A lone tryptophan sits on one helix of the target, region 4 of a Lachnospiraceae sigma-70 factor, in a site that also includes several leucines, a pair of arginines and loops bearing acidic side chains. The binder is a nanobody, and both chains are numbered sequentially, without an antibody scheme. All structures and binding effects here are computed, not measured.

Target sequence: MEAFVEKGNLFLLYSGLLKEKQRQIYEYHILEDMSFTEIGLEMGITRQAAQAVFRKADEKLKFIEENLHLAEKWLSIRRCAEEIQNKARDAEIKALAGEIIHGI

Starting nanobody: EVQLVESGGGLVQAGGSLRLFCAASGFTVRDAAVAWLRQAPGKRREWVALIALLGLTSYAKSVKDRFTISRDNAKNTVSLQMNSLKPEDTAIYFCAKLDTYGETIRHSWGQGTQVTVSS

Structure prediction before any mutation:
Amino acid sequence: MEAFVEKGNLFLLYSGLLKEKQRQIYEYHILEDMSFTEIGLEMGITRQAAQAVFRKADEKLKFIEENLHLAEKWLSIRRCAEEIQNKARDAEIKALAGEIIHGI
Amino acid sequence: EVQLVESGGGLVQAGGSLRLFCAASGFTVRDAAVAWLRQAPGKRREWVALIALLGLTSYAKSVKDRFTISRDNAKNTVSLQMNSLKPEDTAIYFCAKLDTYGETIRHSWGQGTQVTVSS
Repeated sequence: MEAFVEKGNLFLLYSGLLKEKQRQIYEYHILEDMSFTEIGLEMGITRQAAQAVFRKADEKLKFIEENLHLAEKWLSIRRCAEEIQNKARDAEIKALAGEIIHGI
Repeated sequence: EVQLVESGGGLVQAGGSLRLFCAASGFTVRDAAVAWLRQAPGKRREWVALIALLGLTSYAKSVKDRFTISRDNAKNTVSLQMNSLKPEDTAIYFCAKLDTYGETIRHSWGQGTQVTVSS
């Protein structure tokens, strides 16, 4: 499976662009493994309302990645940096590639 | 088969530090989203930290700036450094691999490790 479709990665990249209620419901479902019934009880809304909010948040995060491609592009950069680190003989070049791999 | 084994829990005084470890097998932590969650007595399980594919991290508000999640790709482990511990951090801590592809959301869980913070 492609990393850009994994919801935890989308959450990390883009959850700041969600409205607070959307973000909370997304966190509950994705990170805390809560059912929509449990989310509804926690937030004082119906199961159906919780599910509808989640689906809109999920569609929004997918739409953002489909247009920005940040997860896709960063995976490509990481692959390239790892190949450089593997092939390079120069310790400074290996270190620079390592800096790219571990985040900029 | 996906397996996660937590370790490093124990008893610690308030204000102290503790480091938890999650040993993963059946998948590569570099290519996965892995979270730490905790469950205090009488409470539901709650998320505390997440590290995902690119090494990006996120933290629950209650632990931000005190806890640090990291991974060691060579050892295939994820760790949670817990500083400035408070009695309310007392819980069983679990690591989980997030499987959120497609329409099915499934997490793979470890057995948990107890952390007890005394006042």

Each trial edits the working design, meaning the best nanobody so far, and is compared with it. Edited residues are the binder's, and the residues they touch are the target's.

What does Thr100Asp do in CDR3, where threonine hydrogen-bonds to target Glu6 and the Lys7 backbone and rests against Lys7 and Ile30?

Result: The edit is predicted to impair binding, and threonine stays. No reliable pose emerges, though repulsion between aspartate and Glu6 is a plausible cause.

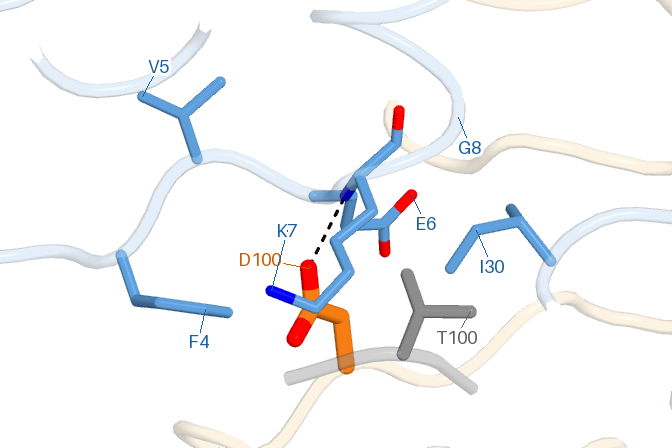
Thr100Asp is shown with the old side chain gray, the new one orange and target residues, including Glu6, Lys7 and Ile30, blue. These views use one predicted model apiece and draw its polar contacts as dashes; a bond that most other predictions lack is treated as absent in the text.

How does Thr100Leu fare, offering a hydrocarbon to the same Glu6, Lys7 and Ile30?

Result: It ranks lower and is dropped. Its binding geometry is uncertain, but leucine lacks the hydroxyl that probably suits threonine to this spot.

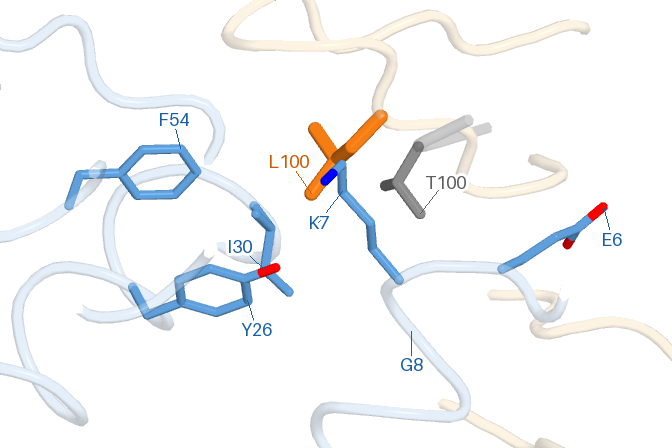
Thr100Leu appears beside target Glu6, Lys7, Ile30 and Phe54.

What follows from Leu56Phe in CDR2, where leucine lies against target Leu13 and the tryptophan, Trp74?

Result: Predicted affinity is about the same, so leucine remains. Phenylalanine keeps both contacts and reaches Ile104, suggesting that either hydrophobic side chain covers this patch adequately.

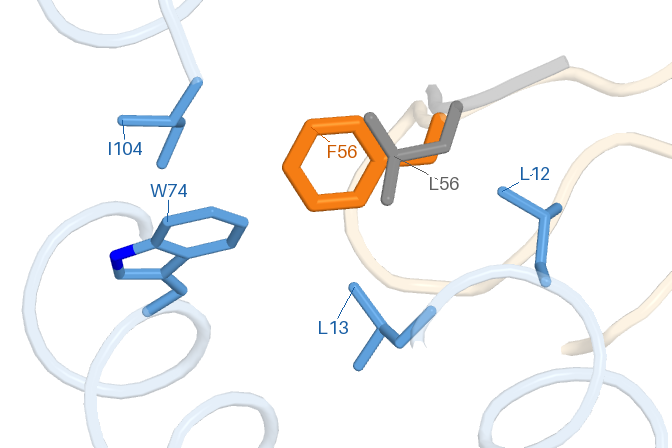
Leu56Phe is drawn with target Leu13, Trp74 and Ile104.

What about Thr100Glu, which puts a longer acid where threonine meets Glu6, Lys7 and Ile30?

Result: The calculation disfavors it, and threonine is retained. Glutamate forms a salt bridge with Lys7 but gives up threonine's hydrogen bonds and its Ile30 contact. The charge pair apparently cannot replace that compact polar fit.

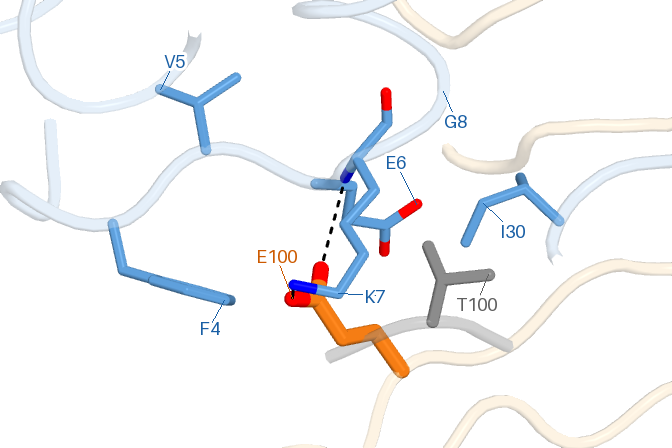
Thr100Glu is shown near target Glu6, Lys7 and Ile30.

How does Ser58Gly affect CDR2, where serine only grazes target Phe11 and Leu12?

Result: Predicted affinity increases, and Gly58 joins the working design. Glycine itself hardly reaches Leu12, but binder Leu50 gains contact with Gly8 and binder Thr100 adds a backbone hydrogen bond to Lys7, while binder Ala52 leaves Leu12. Removing the side chain may let the loops settle differently.

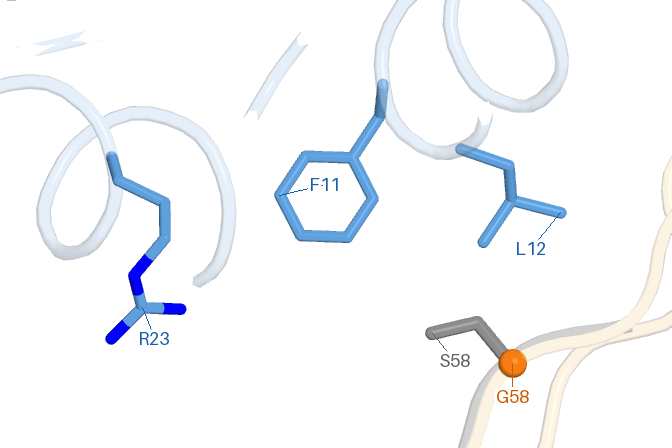
Ser58Gly appears with target Phe11, Leu12 and Arg23.

What happens with Ile105Glu, at a CDR3 position touching target Lys7, His29 and Ile30?

Result: The variant ranks about level, and isoleucine stays. Glutamate merely brushes Asp33, and the loop loses backbone hydrogen bonds to Lys7. A new salt bridge from binder Glu103 to target Arg55 may compensate.

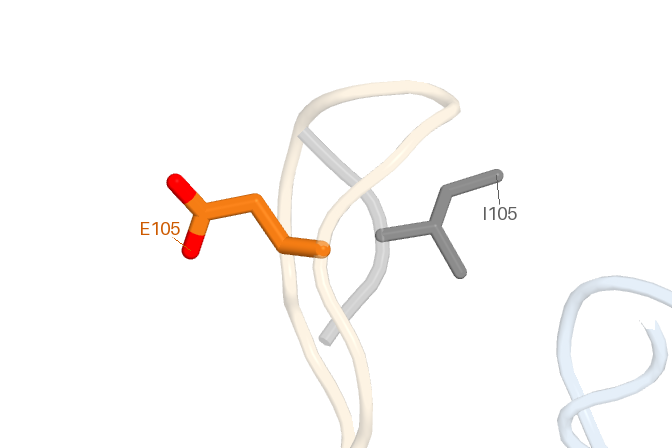
Ile105Glu is shown with the old binder laid onto the new pose and no target residue close enough to draw.

What comes of Thr57Val, at a CDR2 residue that scarcely reaches target Leu12?

Result: The edit is computed to be neutral and is not kept. Valine is equally peripheral, so the hydroxyl it replaces probably contributes little.

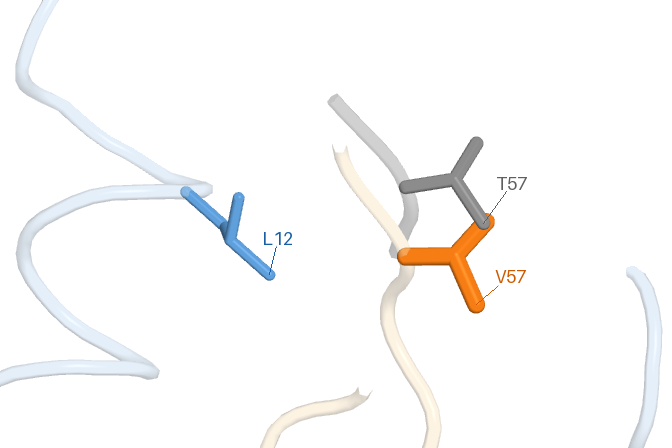
Thr57Val is drawn beside target Leu12.

How does Arg30Tyr fare in CDR1, where arginine forms a salt bridge with target Glu82 and, despite their like charges, touches Arg78 and makes a backbone hydrogen bond to it?

Result: Predicted binding hardly changes, leaving arginine in place. Tyrosine rests against Glu82, and relief from repulsion may offset the lost polar bonds.

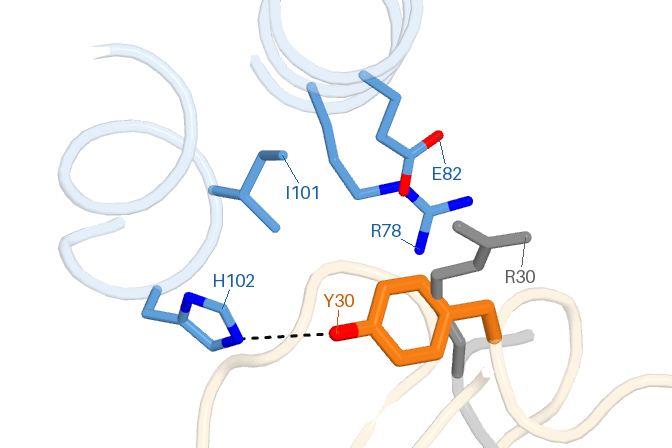
Arg30Tyr appears near target Arg78 and Glu82.

What does Leu54Asn do in CDR2, where leucine contacts target Asn9, Ala71, Trp74 and Leu75 and its backbone hydrogen-bonds to Asn9?

Result: It is favored by the calculation and carried forward. Asparagine keeps the backbone bond and the Leu75 contact, while binder His107 gains a hydrogen bond to target Asp33. The reduced packing does not explain the gain, though an amide may suit the polar surroundings of Asn9.

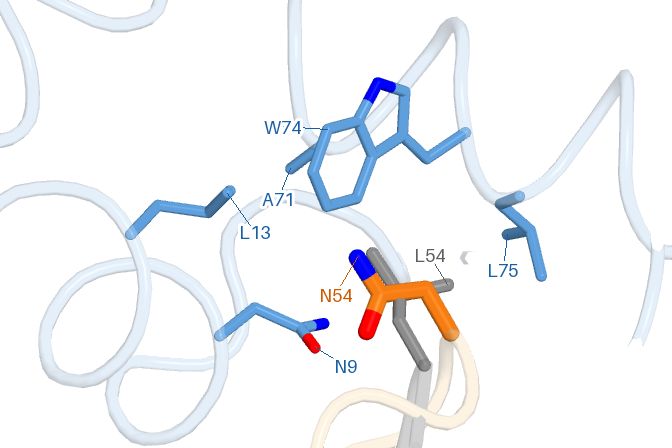
Leu54Asn is shown among target Asn9, Ala71, Trp74 and Leu75.

And Asn54Met, replacing the asparagine that now meets Asn9 and Leu75?

Result: Predicted affinity decreases, so Asn54 stays. Methionine touches Ala71, Trp74 and Leu75 but loses the bond to Asn9. Taken with leucine, this suggests that a small polar residue fits better here than a hydrophobic one.

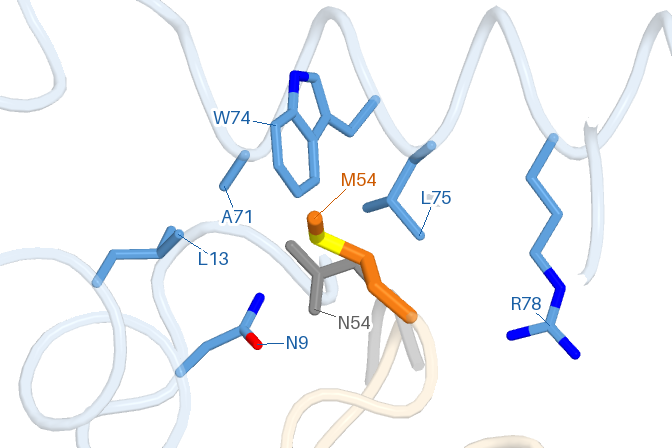
Asn54Met is drawn with target Asn9, Ala71, Trp74 and Leu75.

What is the effect of Arg30Trp, with the arginine now paired with target Glu82 and close to the positive Arg79?

Result: The two rank about equally, and arginine remains. Tryptophan hydrogen-bonds to Glu82, makes a backbone bond to Arg78 and reaches Ile101 and His102, seemingly an even trade for the salt bridge.

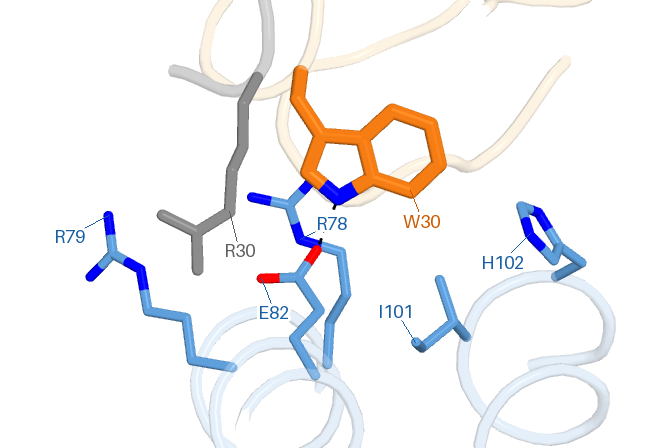
Arg30Trp appears with target Arg78, Glu82, Ile101 and His102.

How does Leu53Ser fare in CDR2, where leucine touches target Ala3 and Leu75 and bonds through its backbone to Asn9?

Result: The edit is predicted to improve binding and enters the working design. Serine hydrogen-bonds to Asn9 and lies against Glu6, making a backbone bond there. Binder Asn54 also gains hydrogen bonds to Asn9 and Trp74, so the smaller residue probably permits a closer polar network.

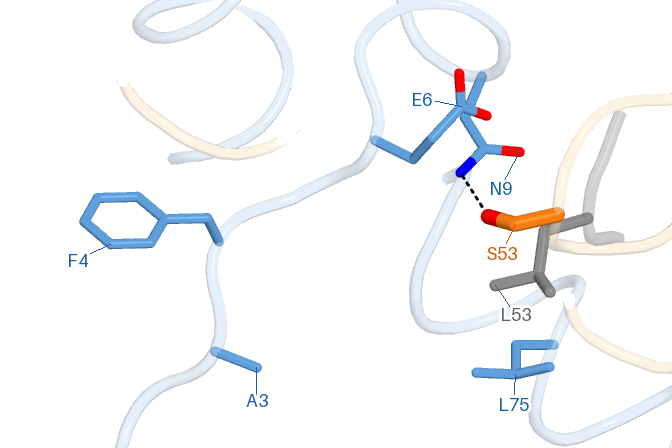
Leu53Ser is shown beside target Ala3, Glu6, Asn9 and Leu75.

What follows from His107Glu in CDR3, where histidine hydrogen-bonds to the target's Ile30 backbone and to Asp33, against which it also rests?

Result: The variant ranks far lower and is discarded. Glutamate finds no lasting contact, and binder Ser53 loses its bond to Asn9. An acid is likely repelled by Asp33 and cannot donate hydrogen bonds as histidine does.

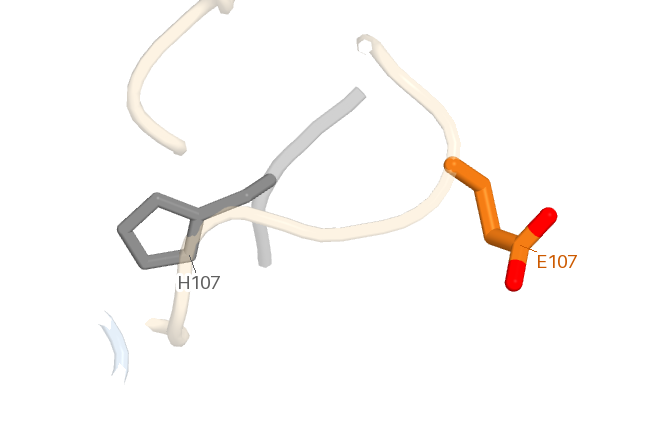
His107Glu is shown with the old binder laid onto the new pose and no target residue near enough to draw.

What does Leu56Asp do where the CDR2 leucine meets target Leu13 and Trp74?

Result: It is computed to be strongly unfavorable, and leucine stays. The complex cannot be modelled with confidence. Since phenylalanine is tolerated, the likely cost is placing a charge against a hydrophobic patch.

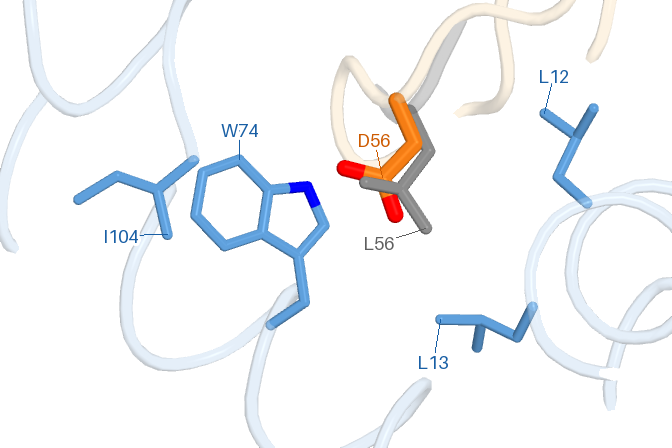
Leu56Asp is laid onto the earlier design's pose, with target Leu13, Trp74 and Ile104.

How about His107Phe, which offers a different ring to histidine's partners, Ile30 and Asp33?

Result: Predicted affinity decreases sharply, so histidine is kept. No dependable pose is found, but a ring alone appears insufficient without histidine's hydrogen-bonding nitrogens.

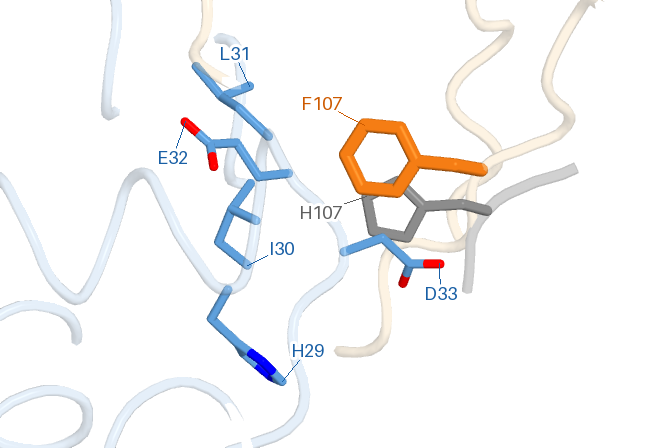
His107Phe appears near target Ile30, Leu31 and Asp33.

What comes of Arg30Ser, now that this CDR1 arginine only skims target Arg78 and Glu82?

Result: It is disfavored by the calculation and left out. Serine makes no stable contact, and binder Asn54 loses its hold on Trp74. Given the neutral tyrosine and tryptophan variants, reach may matter more here than charge.

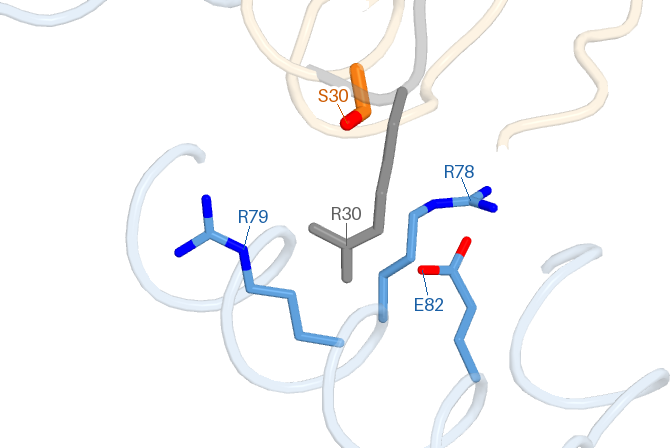
Arg30Ser is drawn with target Arg78, Arg79 and Glu82.

What happens with Ala33Lys, where the CDR1 alanine sits against target Glu6?

Result: The edit is predicted to impair binding greatly, and alanine remains. Lysine only grazes Glu6 and Gly8, forming no salt bridge. Binder Leu50 and Ala52 lose contact with Gly8, and Ala52 with Asn9 too, suggesting that the long side chain crowds this region.

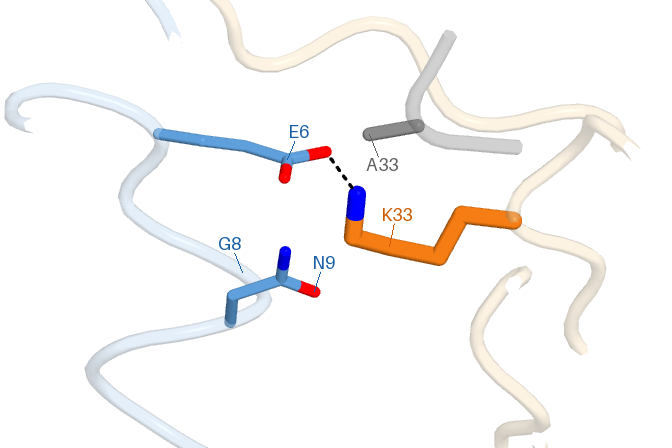
Ala33Lys is shown beside target Glu6, Gly8 and Asn9.

How does Leu98Tyr fare in CDR3, where leucine touches target Leu31?

Result: Predicted affinity is essentially unchanged, and leucine stays. Tyrosine keeps the contact and hydrogen-bonds to the Leu31 backbone. That gain may be cancelled as binder Ala52 leaves Gly8 and binder Ser53 loses its backbone bond to Glu6.

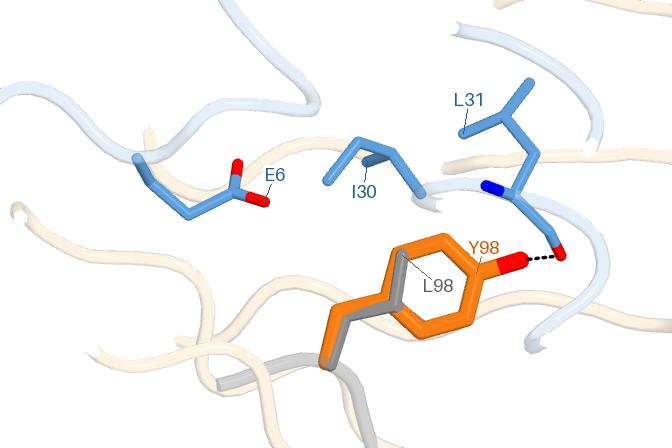
Leu98Tyr appears with target Glu6, Ile30 and Leu31.

The best design overall carries Ser58Gly, Leu54Asn and Leu53Ser, all in CDR2, and ranks far higher than the start in the calculation.

Final nanobody: EVQLVESGGGLVQAGGSLRLFCAASGFTVRDAAVAWLRQAPGKRREWVALIASNGLTGYAKSVKDRFTISRDNAKNTVSLQMNSLKPEDTAIYFCAKLDTYGETIRHSWGQGTQVTVSS

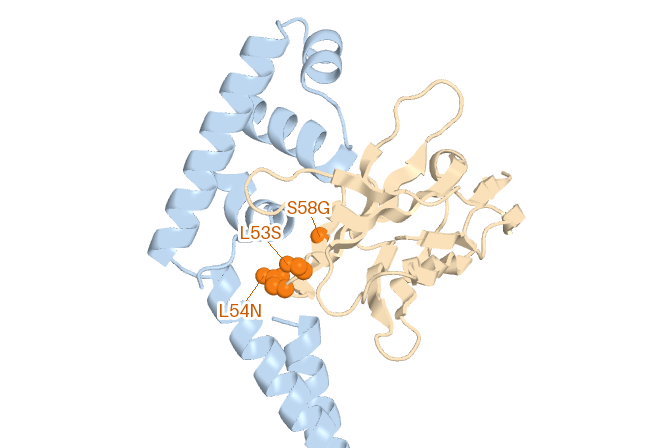
The final complex shows the target in pale blue and the binder in pale orange, with side chains that differ from the start as orange spheres.

What, then, does this target want from a binder? In CDR2, the predictions favor small polar residues, Ser53 and Asn54, bonding around target Asn9, along with glycine at 58 and a hydrophobic side chain at 56 against target Leu13 and Trp74. In CDR3 they favor Thr100, bonding to target Glu6 and Lys7, and His107, bonding to target Ile30 and Asp33.

Untested positions also carry the modelled interface. Binder Asp31 pairs with target Arg78 and Arg79, and in the framework Arg44 pairs with target Glu32 and Glu42, Trp47 covers target Phe11 and Leu31, and Trp109 meets target Asp33.

Binder positions 57, 98 and 105 tolerate the edits tried, and position 30 accepts large aromatic side chains. The predictions argue against acids at 56, 100 or 107, hydrophobic replacements for the hydrogen-bonding residues at 53, 54, 100 or 107, shortening position 30 to serine, and putting a bulky lysine in place of the alanine at 33.